Mutations in a nanobody directed at a helical site on a KIBRA-like protein

The site on this KIBRA-like protein from Euteleostomi posed a problem of mixed chemistry. Its helices displayed alanine, valine, isoleucine and methionine among acidic, basic and amide side chains, so a binder had to cover nonpolar surface with charged groups close at hand. The binder was a 125-residue nanobody. All structures and effects described here were predicted, and none came from a binding measurement.

Target sequence: MLRDYLAVARDALSAQKEIYQVKEQRLRLAQQEYRQLHDAWKDKSTSQTSLNSRSSSSSKYDPDILKAEISTAKSRVNKLKRDLACMKQELQFKEQGFETLKEMT

Starting nanobody sequence: QVQLVESGGGSVQAGGSLRLSCAASGSTLSNYNIGWFRQAPGKEREGVAALITLLGKAYYADSVKGRFTVSLDNAKNTVYLQMNSLKPEDTALYYCAAIDEDNVALPDPSEYDYWGQGTQVTVSA

The predicted pose of the binder on its target:
């Protein structure tokens, strides 16, 4: 019984670590997207000395849409950061509990 | 937020099979990890199987390995527990439960946030 409990708990802890790694990769990708959008906005803001919106024939974005996309991307990054911080704390707690349980056998 | 409804329980003779369903509404199961638990009269609720949806992996209690299989049907937003080679010891009230996709909590039922009402499985000798 206790050994079976330990085996399942070990597998669950391993799965928890895998989930954390996947979410870390998602954070890296979300940060990359945010930087790309932010750089595009900054480029438009600093180099936009538009004499005429006709030059925007190559422009593929509405400033309001881009601004909304940046805000959404930033929110996603912040949520992933919070989620990862919580998951790291939970992993540390579960690792400590698992080691304690092992010592009781 | 997510509501879970089990079905598919019933009575079978030893050696028989049943498939339990856990239909979810209010949210997609891709946001959750799903556990199957069971409770026999006079006993503690025990973990039977878990599905880690993000990883596509399933875990099983030793007492059911090789006999029970968990699967997910995304189109129907439903998790199944296929139970083969049933034994009288498998007689119990079976529950599905959900926890956020960021957490894996088998064997501990106290960590699961959302529960169905259960479906009875009775295996006669």
């Amino acid at each position: 019984m206790l050994r079976d409990y330990l085996a399942v708990a070990r597998d669950a802890l391993s799965a928890q670590k895998e989930i954390y790694q996947v979410k870390e990769q998602r954070l890296r990708l979300a940060q990359q997207e945010y930087r790309q959008l932010h750089d595009a906005w900054k480029d438009k803001s600093t180099s936009q000395t538009s004499l005429n919106s006709r030059s925007s024939s190559s422009s593929k974005y509405d400033p309001d849409i881009l601004k909304a996309e940046i805000s959404t991307a930033k929110s996603r990054v912040n949520k992933l950061k919070r989620d990862l911080a919580c998951m790291k704390q939970e992993l540390q707690f579960k690792e400590q509990g698992f080691e304690t349980l092992k010592e009781m056998t | 937020q997510v509501q879970l409804v089990e079905s598919g329980g019933g009575s079978v003779q030893a050696g028989g099979s049943l498939r339990l369903s856990c239909a979810a509404s209010g949210s997609t199961l891709s946001n959750y990890n799903i556990g199957w638990f069971r409770q026999a009269p006079g006993k503690e609720r025990e973990g039977v199987a878990a599905l880690i949806t993000l990883l596509g992996k399933a875990y099983y209690a030793d007492s059911v390995k090789g006999r029970f299989t968990v699967s997910l049907d995304n189109a129907k937003n439903t998790v199944y527990l296929q139970m083969n080679s049933l034994k009288p010891e498998d007689t119990a009230l079976y529950y599905c439960a959900a926890i956020d996709e960021d957490n894996v909590a088998l064997p501990d039922p106290s960590e699961y946030d959302y529960w169905g009402q259960g479906t009875q499985v009775t295996v006669s000798a």

Residues were numbered sequentially along each chain, without an antibody numbering scheme. In the starting model, the binder's CDR2 loop lay against target D11, A15, E18, I19 and V22. Its CDR3 loop ran along the same helix from target Y5 to K23 and also reached target M87 and K94. Each mutant was made from the best design so far and compared with it.

The binder mutation N103P lowered predicted affinity and was not kept. N103, in CDR3, had formed a hydrogen bond with target K94, whereas the mutant could not be placed reliably on the target. Proline has no polar side chain and restricts the backbone, and either property might have unsettled the loop.

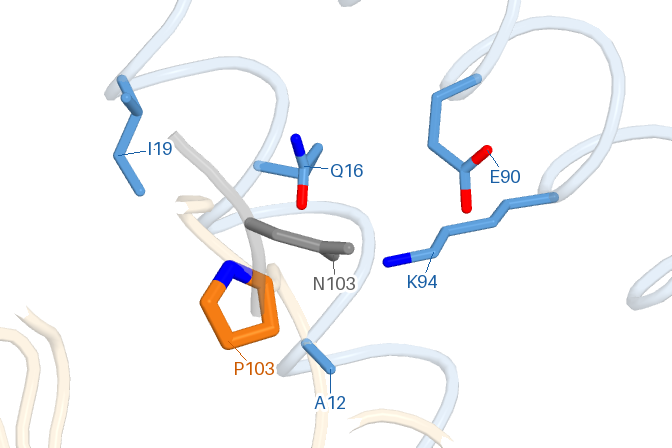
N103P is overlaid on the earlier pose near target Q16, E90 and K94, with the old side chain in gray, the new one in orange and target residues in blue. These views use one predicted model apiece and draw its polar contacts as dashes; the text follows the consensus of the predictions, so the two can differ.

Predicted affinity was also lower with L55F, in CDR2. The leucine had rested against target A15, E18 and I19, and no dependable binding geometry emerged with phenylalanine. A rigid aromatic ring may have been too bulky for this stretch of helix.

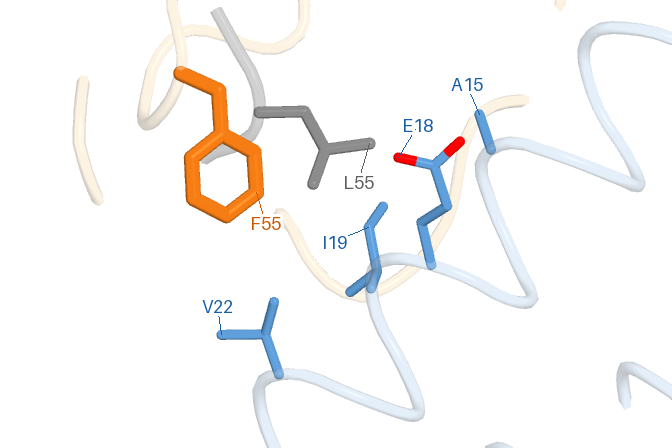
L55F is superimposed on the earlier pose beside target A15, E18, I19 and V22.

L55A, at the same position, gave lower predicted affinity too, and its binding mode was uncertain. Alanine was probably too short to cover the surface that leucine had occupied. Together, the two substitutions suggested that size and shape mattered here as well as nonpolar character, and L55 stayed.

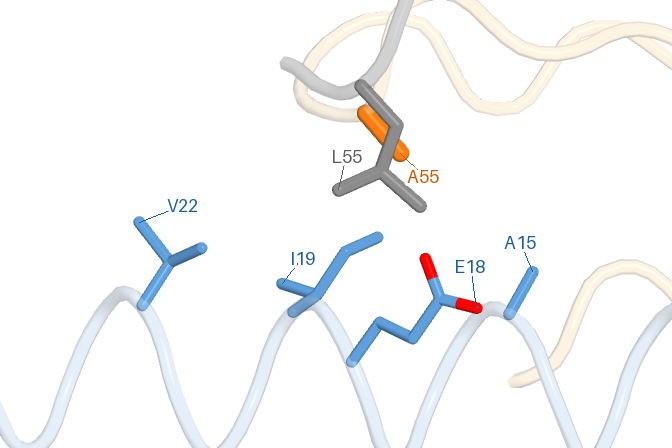
L55A is shown with target A15, E18, I19 and V22.

The CDR3 mutant V104G had lower predicted affinity than the starting design. Valine had packed against target A12 and A15 and made backbone hydrogen bonds with target Q16 and K94. The mutant yielded no trustworthy pose. Glycine removes the nonpolar side chain and frees the backbone, which could have weakened both kinds of interaction.

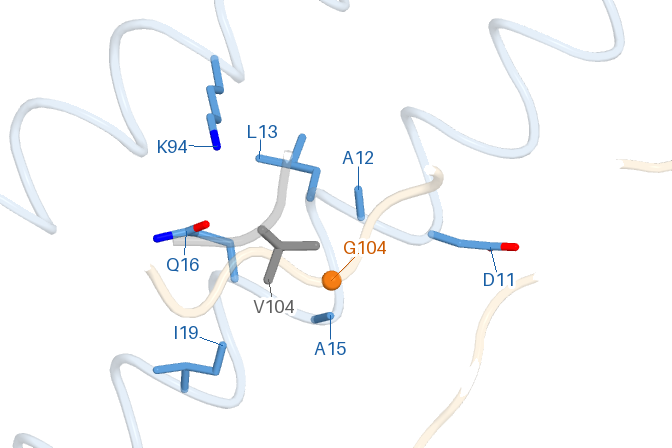
V104G is laid onto the earlier pose near target A12, A15, Q16 and K94.

Combining two CDR3 mutations, D102Y/L106V, lowered predicted affinity. Binder D102 had made a salt bridge with target K23 and a backbone hydrogen bond with target Q16, while lying against target M87 and near the like charge of target D83. Binder L106 had contacted target V8. The mutant's placement was unresolved, and the effect of exchanging a charge for a large ring could not be separated from that of shortening the leucine.

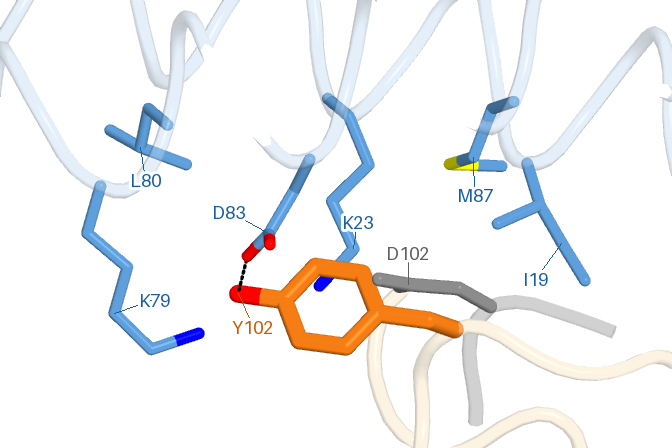
D102Y is shown among target I19, K23, D83 and M87.

With Y59R in CDR2, predicted affinity was again lower, leaving the starting nanobody as the best design so far. The tyrosine had lain against target D11 and A15. Arginine could in principle pair with that aspartate, but no reliable complex was obtained to support such a pairing. The flat ring may have suited this surface better than a flexible, charged chain.

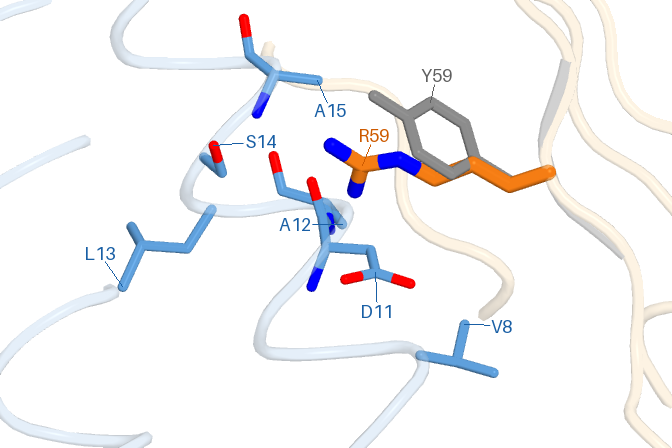
Y59R is overlaid on the earlier pose beside target V8, D11, A12 and A15.

The CDR3 double mutant D102N/S110G had higher predicted affinity and became the best design so far. Binder N102 kept the backbone hydrogen bond with target Q16 and the packing against target M87. It exchanged the salt bridge to target K23 for a hydrogen bond, and it now touched and hydrogen-bonded to target D83. A neutral amide can both donate and accept hydrogen bonds, so it plausibly suited a position between opposite charges, where aspartate had faced repulsion from one side.

Binder position 110 had no persistent target contact as either serine or glycine, but neither mutation was tested alone, so the gain belonged to the pair. It came despite the loss of contacts from binder Y59, N103 and L106 to target A15, K94 and V8, respectively.

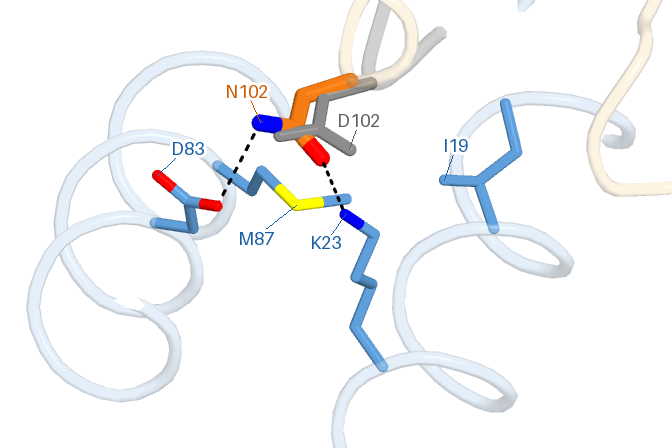
D102N is shown with target I19, K23, D83 and M87.

On this new background, L54F in CDR2 lowered predicted affinity. Leucine had packed against target I19, V22 and K23, and phenylalanine retained these neighbors while also reaching target R26. The contacts alone did not explain the decline.

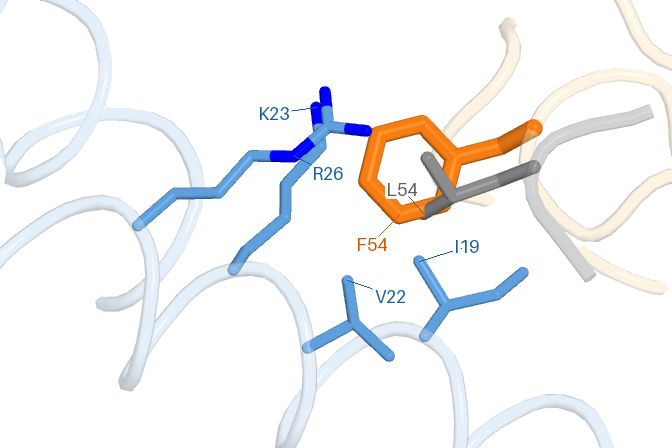
L54F is shown beside target I19, V22, K23 and R26.

Predicted affinity was much lower after N33L, in CDR1. The asparagine had only grazed target I19, yet the mutant had no well-defined position on the target. So slight a contact could hardly account for the loss, and N33 may instead have helped to support the neighboring binder loops.

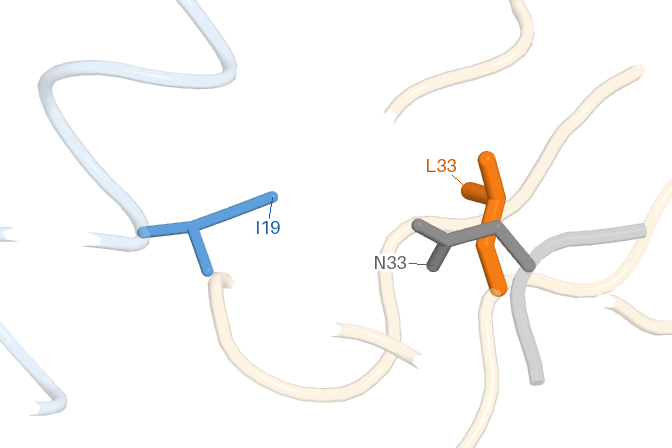
N33L is shown with target I19.

V104I also made predicted affinity much lower. Isoleucine preserved the packing against target A12, A15 and Q16 and extended it to target I19, but the backbone hydrogen bonds with target Q16 and K94 disappeared. The extra carbon may have pushed CDR3 out of the close approach that those bonds required.

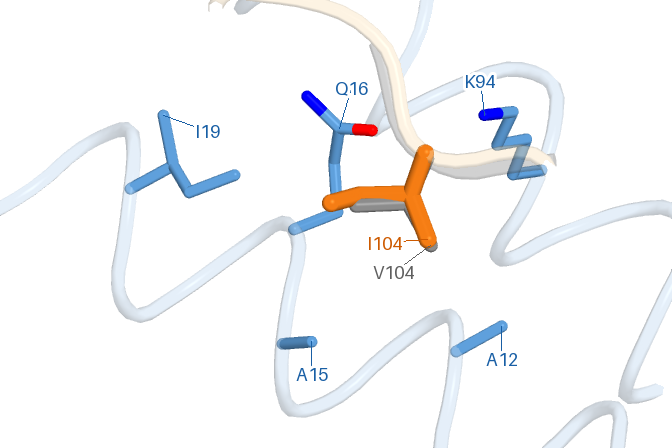
V104I is shown among target A12, A15, Q16, I19 and K94.

The L54Y mutant had far lower predicted affinity than the best design so far. Tyrosine kept the leucine's contacts and added packing and a hydrogen bond with target R26, while binder L55 lost its contact with target A15. Accommodating the ring may have shifted CDR2 at a cost that the new bond did not repay.

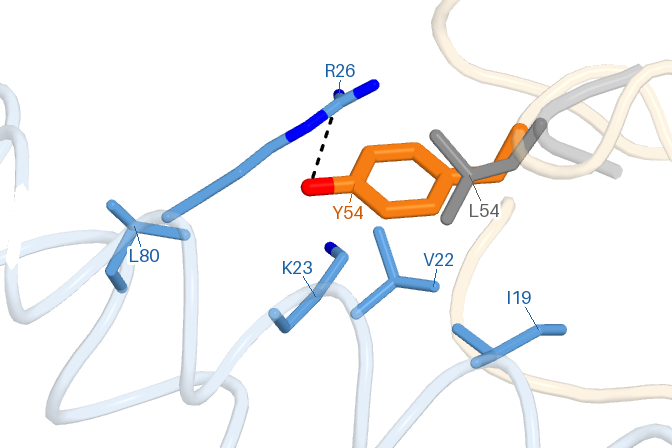
L54Y is shown with target I19, V22, K23, R26 and L80.

N102E lowered predicted affinity sharply. Asparagine had hydrogen-bonded to both target K23 and target D83, whereas the glutamate mutant gave no credible bound arrangement. A negative charge, now on a longer side chain, probably restored the repulsion from D83, in keeping with the earlier comparison involving aspartate.

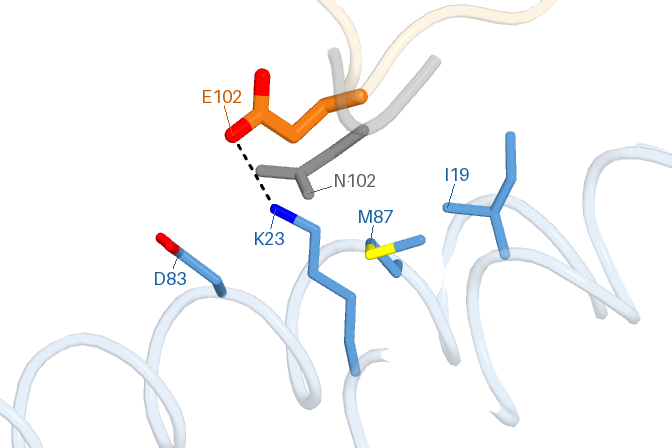
N102E is shown near target I19, K23, D83 and M87.

Predicted affinity was higher with D108G in CDR3, and this mutation was carried forward. Neither residue made lasting contact with the target. Elsewhere, binder L106 gained packing against target D11, while binder E101 came near the like charge of target D83. These mixed changes offered no clear explanation, although removing a charge or adding flexibility might have let the loop settle more favorably.

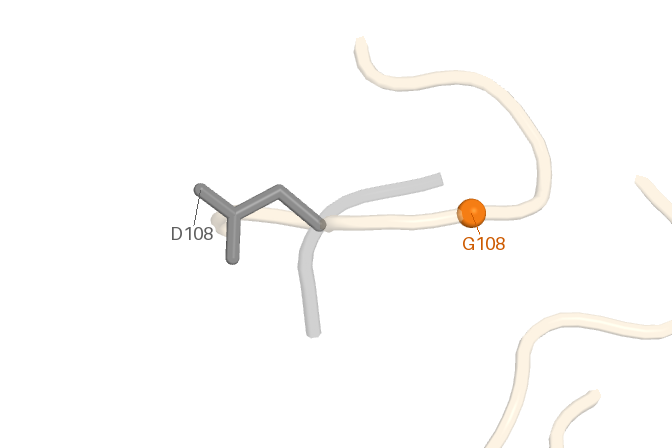
D108G is shown with the old binder laid onto the new pose and no target residue near enough to be drawn.

I52L/V104F, which altered CDR2 and CDR3 together, gave much lower predicted affinity and was discarded. Binder position 52 traded a glancing contact with target I19 for one with target A15. Binder F104 still lay against target A12 and A15 but lost the packing against target Q16 and the backbone hydrogen bonds with target Q16 and K94. Binder L55 also lost contact with A15. The resemblance to V104I suggested crowding at position 104, although a contribution from I52L could not be excluded.

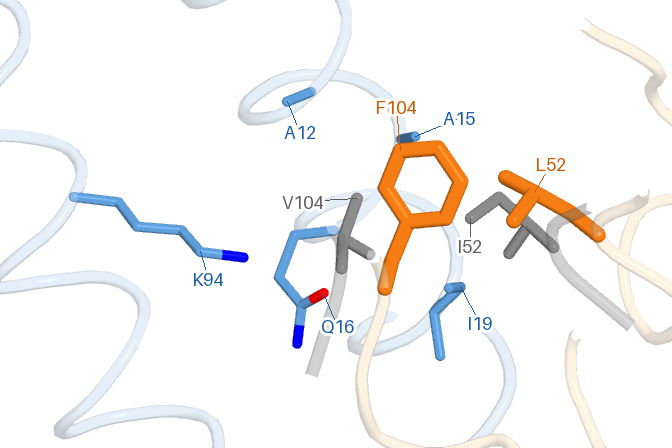
I52L/V104F is shown with target A12, A15, Q16, I19 and K94.

P107F, in CDR3, led to higher predicted affinity and was retained. In the best design so far, proline had only brushed target V8, whereas phenylalanine packed against it. Binder L106 also regained contact with V8, and binder V104 reached target I19. The ring probably covered nonpolar surface that had been left exposed, and removing proline may have helped its neighbors to seat.

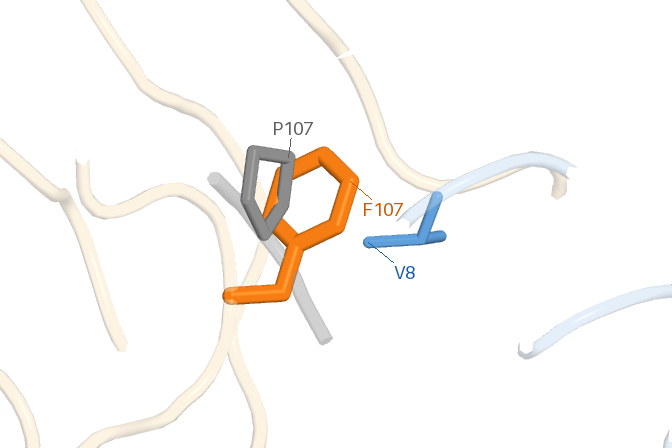
P107F is shown beside target V8.

With L54W, predicted affinity was much lower. Tryptophan contacted target V22, K23 and R26 but gave up the leucine's contact with target I19. Binder V104 also lost I19, although binder I52 gained packing there and binder E101 formed a salt bridge with target K79. As with phenylalanine and tyrosine, reaching R26 brought no net benefit, suggesting that leucine fitted this patch better than an aromatic ring.

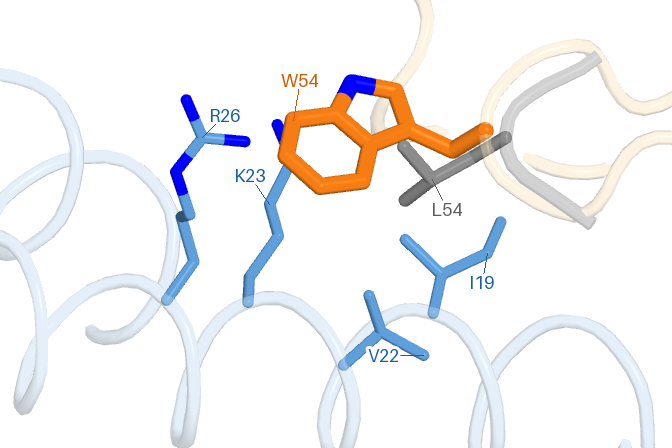
L54W is shown with target I19, V22, K23 and R26.

The best design overall carried D102N/P107F/D108G/S110G, all in CDR3. Its predicted affinity was much higher than that of the starting nanobody, and its interface was modelled with confidence.

Final nanobody sequence: QVQLVESGGGSVQAGGSLRLSCAASGSTLSNYNIGWFRQAPGKEREGVAALITLLGKAYYADSVKGRFTVSLDNAKNTVYLQMNSLKPEDTALYYCAAIDENNVALFGPGEYDYWGQGTQVTVSA

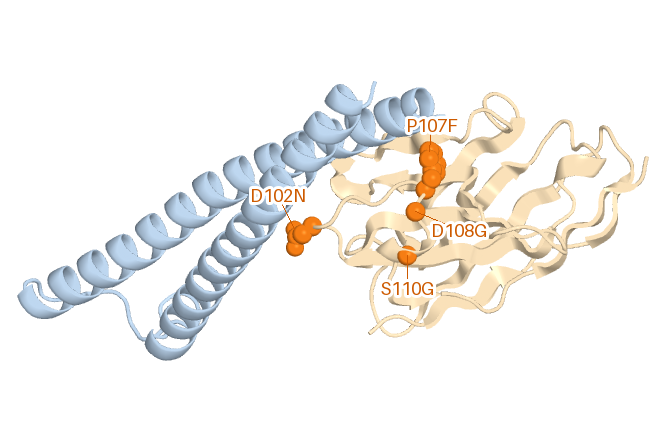
The whole final complex is shown with the target in pale blue, the binder in pale orange and the side chains that differ from the start as orange spheres.

Taken together, the predictions favored closely fitting aliphatic side chains along the target helix from A12 to V22, namely leucine at binder positions 54 and 55 and valine at 104, with its backbone hydrogen bonds to target Q16 and K94 intact. There was room for more bulk near target V8, which binder L106 and F107 covered. Between target K23 and D83, the predictions favored a neutral amide at binder position 102, introduced together with glycine at 110, and they also favored glycine at 108, away from the contact surface. Tyrosine was preferred to arginine at binder position 59. Binder K57 and E101 supplied salt bridges to target E18 and K23, respectively, but were never varied.

In the binder, the predictions disfavored aromatic rings at 54 and 55, alanine at 55, smaller or larger residues at 104, an acidic side chain at 102, proline at 103 and leucine at 33. Added contacts were a poor guide on their own, since several mutants that reached a new target residue had lower predicted affinity, often while losing existing packing or backbone hydrogen bonds.